The nanobody covered a surface of the ferrous iron transporter FeoA-like domain-containing protein made up of helices bearing arginines and leucines, neighboring strands and an adjoining loop. All structures and binding effects described here were computational predictions, not measurements.

Target sequence: MVAALVDVPANEWIELIDVPDDESRARLLRLGLLDGRVKCHRRIRNGPVVVRRRGTEVALGRPLAREVTVERAGRHGEQR

Starting nanobody (VHH) sequence: QVQLVESGGGMVQPGGSLRLSCAASGFTFSNASMSWVRRAPGKGPEWVSTISASGGSASYADSVKGRFTISRDNAKNTLYLQMNSLKPEDTALYYCTALDPDDPDPDDIYIMYWGQGTQVTVSS

Co-folded model of the target and the binder:
Amino acid sequence: MVAALVDVPANEWIELIDVPDDESRARLLRLGLLDGRVKCHRRIRNGPVVVRRRGTEVALGRPLAREVTVERAGRHGEQR
Amino acid sequence: QVQLVESGGGMVQPGGSLRLSCAASGFTFSNASMSWVRRAPGKGPEWVSTISASGGSASYADSVKGRFTISRDNAKNTLYLQMNSLKPEDTALYYCTALDPDDPDPDDIYIMYWGQGTQVTVSS
């Protein structure tokens, strides 16, 4: 199921599949968020969406999170 | 290693005041934007307030504007939240958070660090 990152419920595993600009894509790649599944860890009300990979929490502001496309994997923690 | 340690929570009656503190270490405090995030019982986390690295700019959630004041003392590596006119709905675990001090744009993509939280209970 493809969705915008901003709409993903907390605690779901996702894969980031489309990022709106090259600068954001490069930054997410350097953070290791584009090479596998990550967890949508928190949705902070009135704040960013937080994803987690290997103990590191990375926050994405809501304007960017509206434009990032993800594939949802659900709560089983499946990896590609 | 980034460490954030909150204190100053407690029990207070509605209309009361509390001042939260967050002692920071393991990074250059004056380079990092800082925030308070709270988590009410049975609910997800909610952003409360953010202050710029210099302390020159602050923002607040609508639910706390006029009642809460965020501040920092960069000489003491300490973040504060002054909470006045407290309401039962302010009952929550309050977390100190730091944005990656090397991040040039905290509204975009950044590493986020969290403390363990300090409990605030407002009961009538």

Residues were numbered sequentially along each chain, not by an antibody scheme. At the start, binder framework residues P45, E46 and W47 lay against target I44, R45 and N46. In the binder's CDR3, D108, Y110 and M112 formed backbone hydrogen bonds with target G61, A59 and E57, respectively.

## Variant 1: P106S/Y110F

The CDR3 double mutation P106S/Y110F likely favored complex formation, and it became the running best. Binder P106 had made no stable contact, whereas serine hydrogen-bonded to target R27. Binder F110, lacking the tyrosine hydroxyl, kept the backbone bond to target A59 but no longer packed against it. Elsewhere, binder D102 and D108 gained salt bridges to target R27, binder M112 gained packing with target E57, and binder I109 lost contact with target S24. Removing proline may have let the loop settle around the arginine, but neither mutation was tested alone.

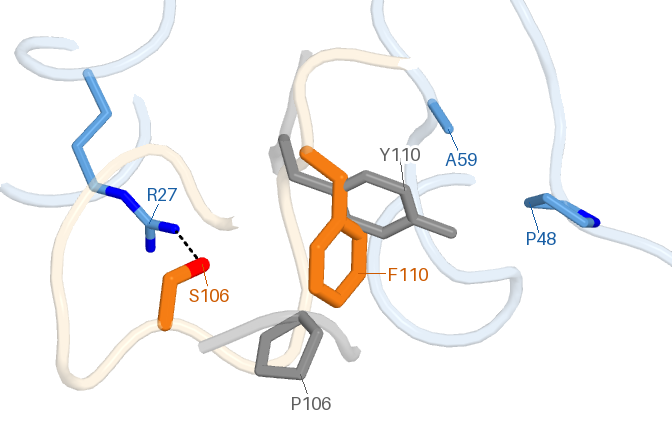
P106S/Y110F with target R27, P48 and A59, showing old side chains in gray, new ones in orange and target residues in blue. Throughout, dashed lines are the polar contacts of just the one model drawn; a bond that most other predictions lack is treated as absent in the text.

## Variant 2: D108Q

Within the binder, D108Q decreased predicted affinity for the target. Glutamine preserved the backbone bond to target G61 and the packing against target L64, but being neutral it could not keep the salt bridge to target R27. Binder S106 also lost its hydrogen bond to that arginine, while binder I109 regained target S24. The looser hold on the arginine probably explained the decline.

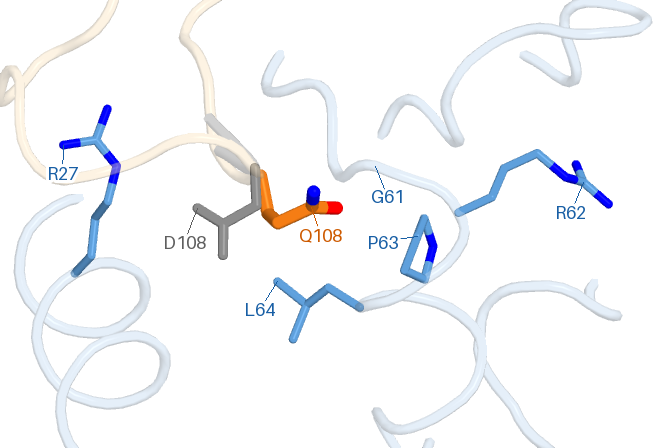
D108Q with target R27, G61, R62, P63 and L64.

## Variant 3: D108V

D108V was a predicted loss for binding the target. Valine retained the contacts with target G61 and L64 but offered no charge to target R27. The salt bridge from binder D102 to that arginine also disappeared, as did packing between binder M112 and target E57, suggesting a disturbance that spread along CDR3.

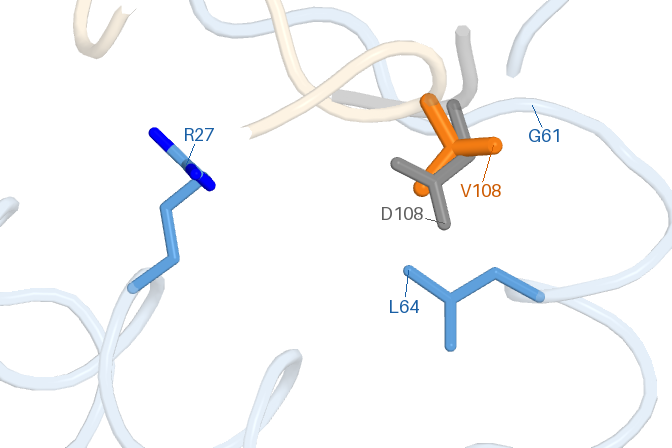
D108V beside target R27, G61 and L64.

## Variant 4: D108I

D108I likely disfavored complex formation strongly. The contacts with target G61 and L64 again persisted, and only the salt bridge to target R27 was lost. That loss was shared with glutamine and valine, so the contacts did not explain why isoleucine fared so much worse.

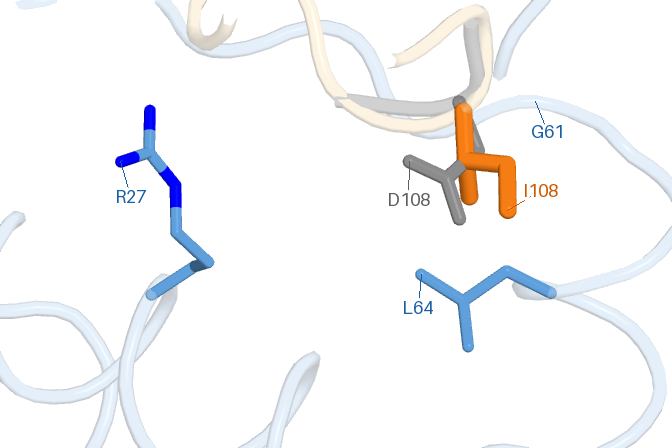
D108I with target R27, G61 and L64.

## Variant 5: F110L

The F110L change in CDR3 lowered the binder's computed affinity. Leucine kept the backbone bond to target A59. Neighboring binder I109 gained contact with target S24 and a backbone hydrogen bond to target R27, but binder D108 lost its salt bridge to that arginine. The aromatic ring may have supported the shape of the loop in a way the smaller aliphatic side chain could not.

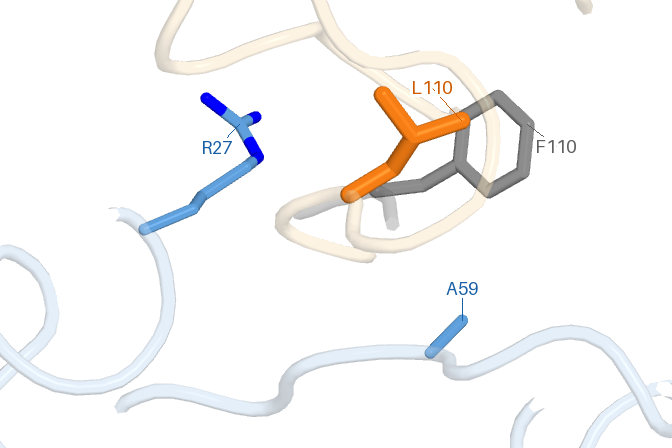
F110L near target R27 and A59.

## Variant 6: F110K

F110K counted as a setback for predicted binding. The backbone bond to target A59 survived, yet binder D102, S106 and D108 all lost their polar contacts with target R27, and binder I109 regained target S24. Loss of the ring may again have unsettled the loop, with the added positive charge possibly competing for its acidic residues.

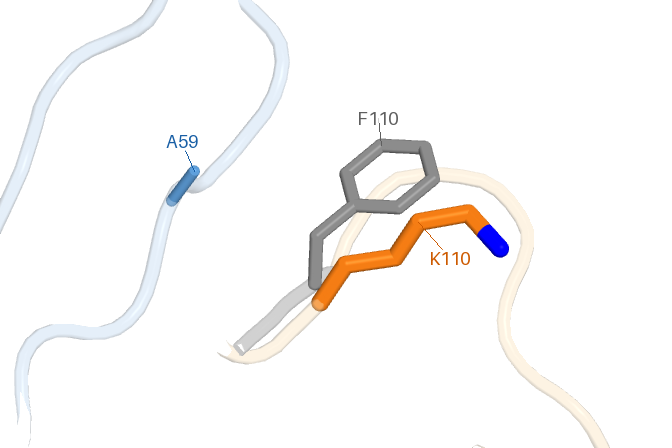
F110K beside target A59.

## Variant 7: I109F

I109F likely disfavored complex formation by a wide margin. Binder I109 had nestled among R27, L28 and L64 on the target's helices. With phenylalanine, the nanobody could not be placed reliably on the target, so no new contacts could be assigned. The ring was plausibly too bulky for this site.

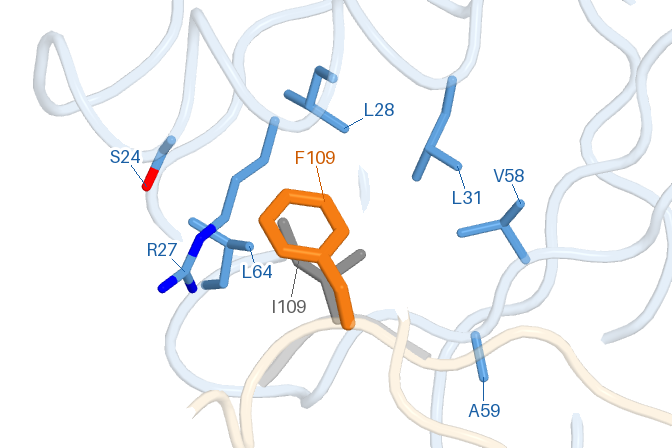
I109F among target residues including R27, L28, L31 and L64.

## Variant 8: D108W/F110L

Within the binder, D108W/F110L sharply decreased expected affinity. The original residues had provided backbone bonds to target G61 and A59, packing against target L64 and a salt bridge to target R27; the variant yielded no dependable binding geometry. F110L had been unfavorable alone, but the contribution of tryptophan could not be separated here.

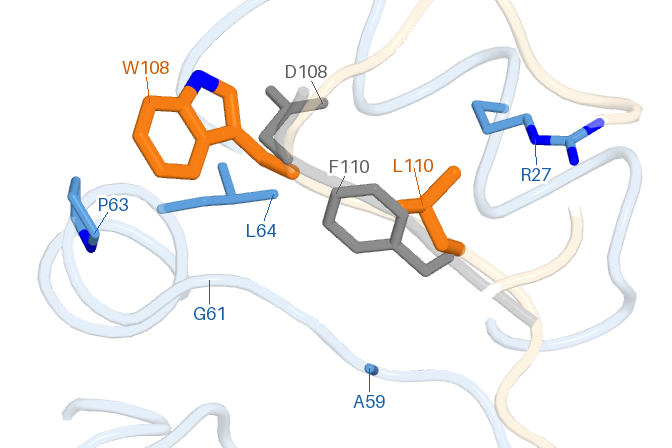
D108W/F110L with target R27, A59, G61, P63 and L64.

## Variant 9: D102V

D102V was a predicted win for binding the target and joined P106S/Y110F in the running best. This CDR3 aspartate had formed a salt bridge with target R27, whereas valine kept the packing against that residue and also reached target L31. Binder D103 gained packing with target R27 and a salt bridge to target R30. Binder S106 exchanged its hydrogen bond to target R27 for packing, and binder D108 lost its salt bridge. A small hydrophobic side chain apparently suited the leucine and the aliphatic stem of the arginine, leaving charge pairing to the adjacent aspartate.

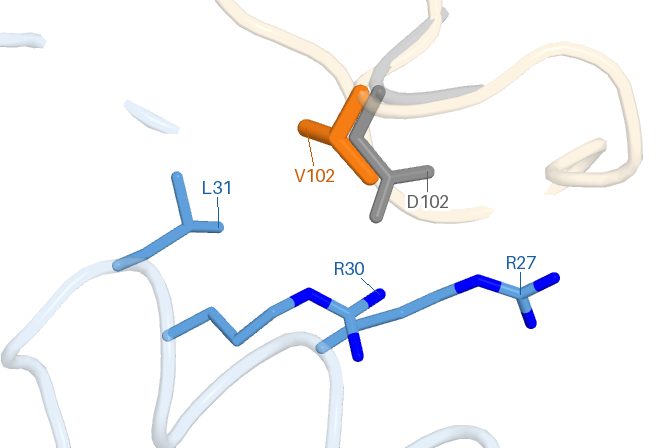
D102V against target R27, R30 and L31.

## Variant 10: D105E/F110I

D105E/F110I likely disfavored complex formation strongly. Binder residue 105 only grazed target R27 as either acid, and binder I110 kept the backbone bond to target A59. Binder I111 shifted from target T56 to L31, and binder V37 lost contact with target I44. The result was consistent with a preference for an aromatic residue at binder position 110, although neither mutation was isolated.

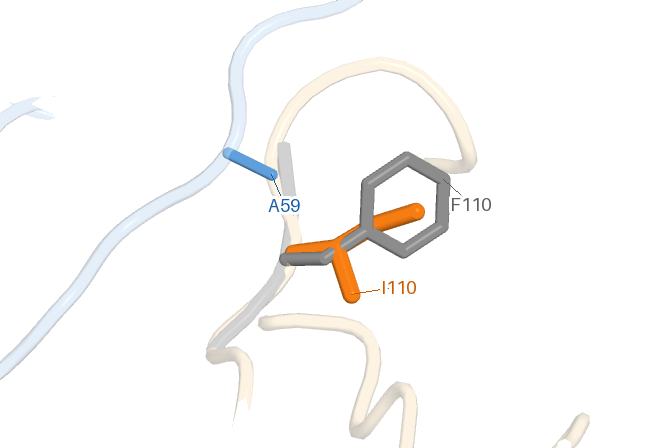
The F110I mutation beside target A59.

## Variant 11: D108Q

In the binder now carrying D102V, D108Q did not appreciably alter predicted affinity and was not retained. Glutamine maintained the contacts with target G61 and L64 and added packing against target P63. Unlike in variant 2, the aspartate had no salt bridge to give up, which probably explained why the same mutation was now tolerated.

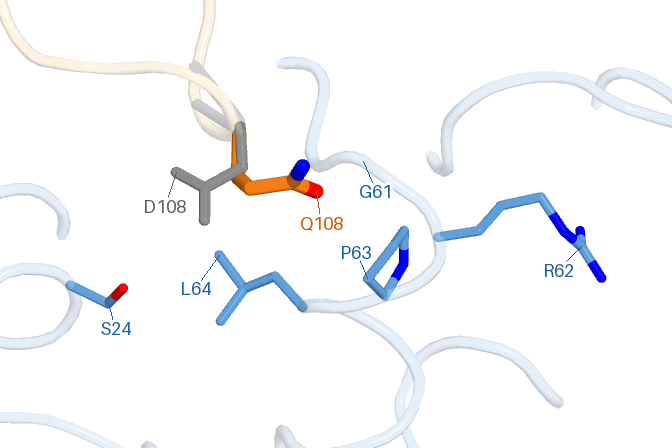
D108Q with target S24, G61, R62, P63 and L64.

## Variant 12: S106D

S106D was a loss for modelled binding. Like serine, aspartate lay against target R27, and it added a salt bridge, but binder V102 lost its packing with the same arginine. The new charge pair may not have repaid that loss or the cost of placing another carboxylate in an already acidic loop.

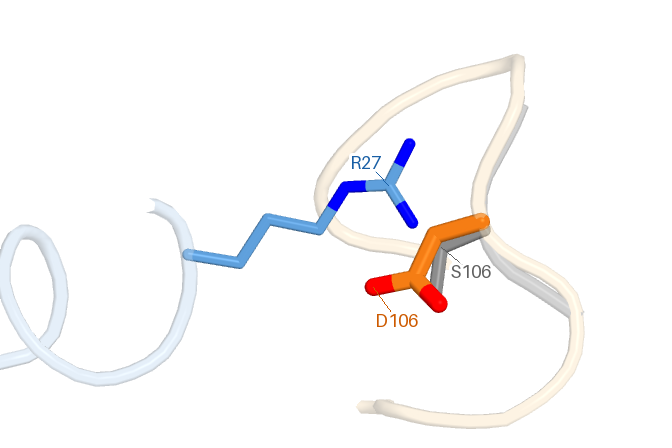
S106D next to target R27.

## Variant 13: D108W

D108W likely left complex formation essentially unaffected, and the running best stood. Tryptophan kept the backbone bond to target G61 and the packing with target L64, and also touched target P63. There appeared to be room for a large ring here, but little reward for the added contact.

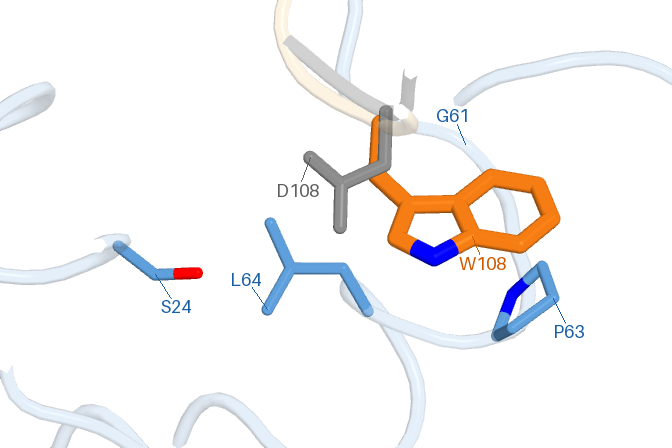
D108W with target S24, G61, P63 and L64.

## Variant 14: D108F

The D108F change left the binder's computed affinity about the same and was not carried forward. Phenylalanine likewise retained target G61 and L64 and added target P63. Together with glutamine and tryptophan, it suggested that in this background the position contributed mainly through contacts that all these residues shared with aspartate.

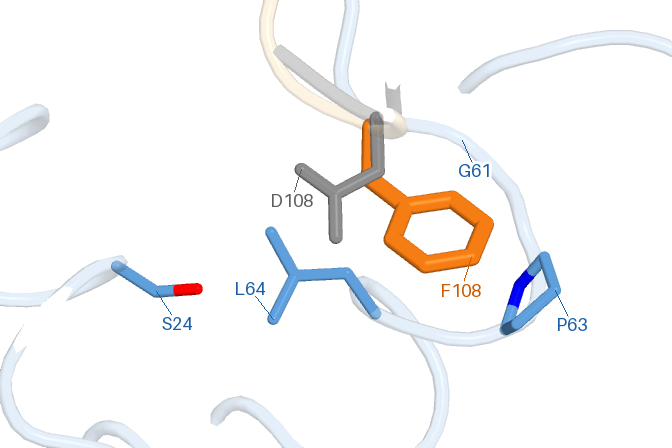
D108F near target S24, G61, P63 and L64.

## Variant 15: D103Y

D103Y was a heavy predicted loss for binding the target. In the running best, this CDR3 aspartate formed salt bridges with both R27 and R30 of the target. Tyrosine lay against both and hydrogen-bonded to the backbone of target R27, but could balance neither charge. Binder V102 and S106 also lost contact with target R27, and binder I109 with target S24. The carboxylate therefore seemed to anchor this part of the loop to the helix.

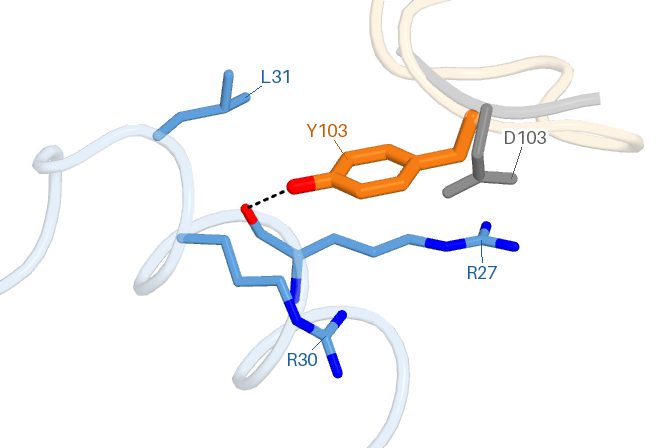
D103Y with target R27, R30 and L31.

## Variant 16: S33Y

S33Y, in CDR1, likely favored complex formation and was added to the running best. Neither serine nor tyrosine made a persistent contact with the target, and the only gain was packing between binder W47 and target G47. The larger side chain may have acted indirectly, within the nanobody, but the contacts did not establish a cause.

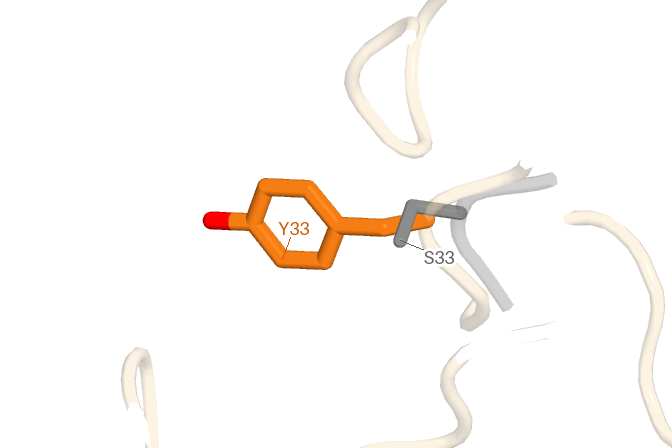
S33Y, with no target residue near enough to be drawn.

## Variant 17: I109F

Within the updated binder, I109F greatly decreased predicted affinity. This time contacts could be assigned: phenylalanine retained target S24, R27, L28 and L64 and additionally reached target L31 and L60. However, binder D103 and S106 both lost their packing against target R27. The larger ring probably made its extra contacts at the expense of the fit of the surrounding loop.

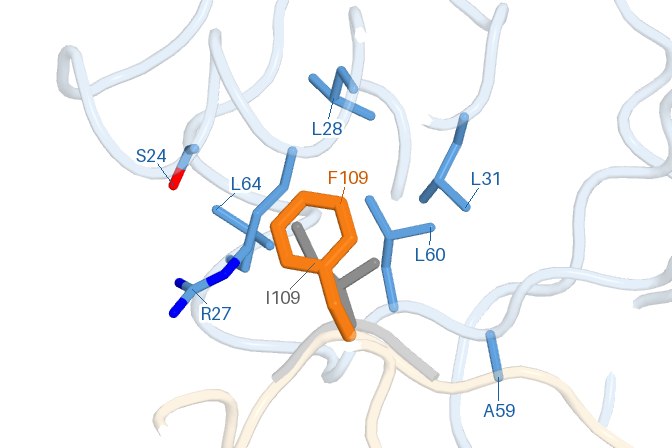
I109F among target S24, R27, L28, L31, A59, L60 and L64.

## Final design and target preferences

The best design overall carried S33Y/D102V/P106S/Y110F and was predicted to bind far better than the starting nanobody.

Final sequence: QVQLVESGGGMVQPGGSLRLSCAASGFTFSNAYMSWVRRAPGKGPEWVSTISASGGSASYADSVKGRFTISRDNAKNTLYLQMNSLKPEDTALYYCTALDPVDPDSDDIFIMYWGQGTQVTVSS

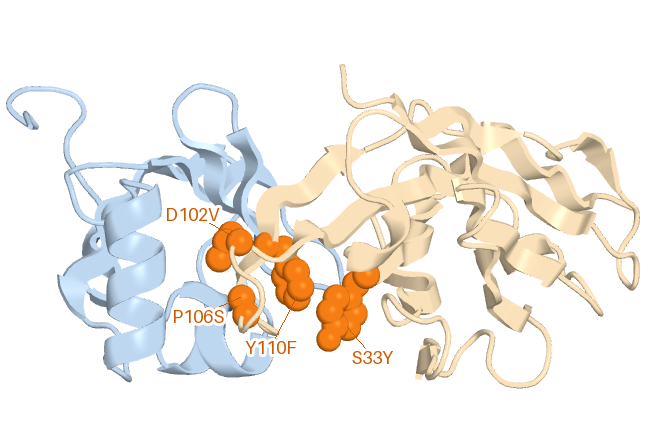
The final complex, with the target in pale blue, the binder in pale orange and side chains that differ from the start as orange spheres.

The predictions favored a binder whose CDR3 backbone, at positions 108, 110 and 112, paired with target G61, A59 and E57. The framework completed the interface, although it was never varied: binder V37, P45 and W114 joined CDR3 residue M112 around target I44, binder E46 paired with target R45, and binder W47 lay along target N46 and G47.

At the target's helices, the preferred binder residues were a small hydrophobic valine at 102 for target R27 and L31, an aspartate at 103 for target R27 and R30, and an isoleucine at 109 for target L28 and L64. The predictions also favored serine over aspartate at binder position 106, phenylalanine over leucine or lysine at 110, and tyrosine over serine at 33. Binder position 108 favored aspartate while it formed a salt bridge with target R27, but accepted glutamine or an aromatic residue once D102V was present.

The changes to avoid, by these predictions, were phenylalanine at binder position 109, loss of the ring at 110, replacement of the acid at 103 by tyrosine, and an extra acid at 106. Added contacts were no assurance of better predicted binding, particularly when neighboring residues lost their packing against target R27.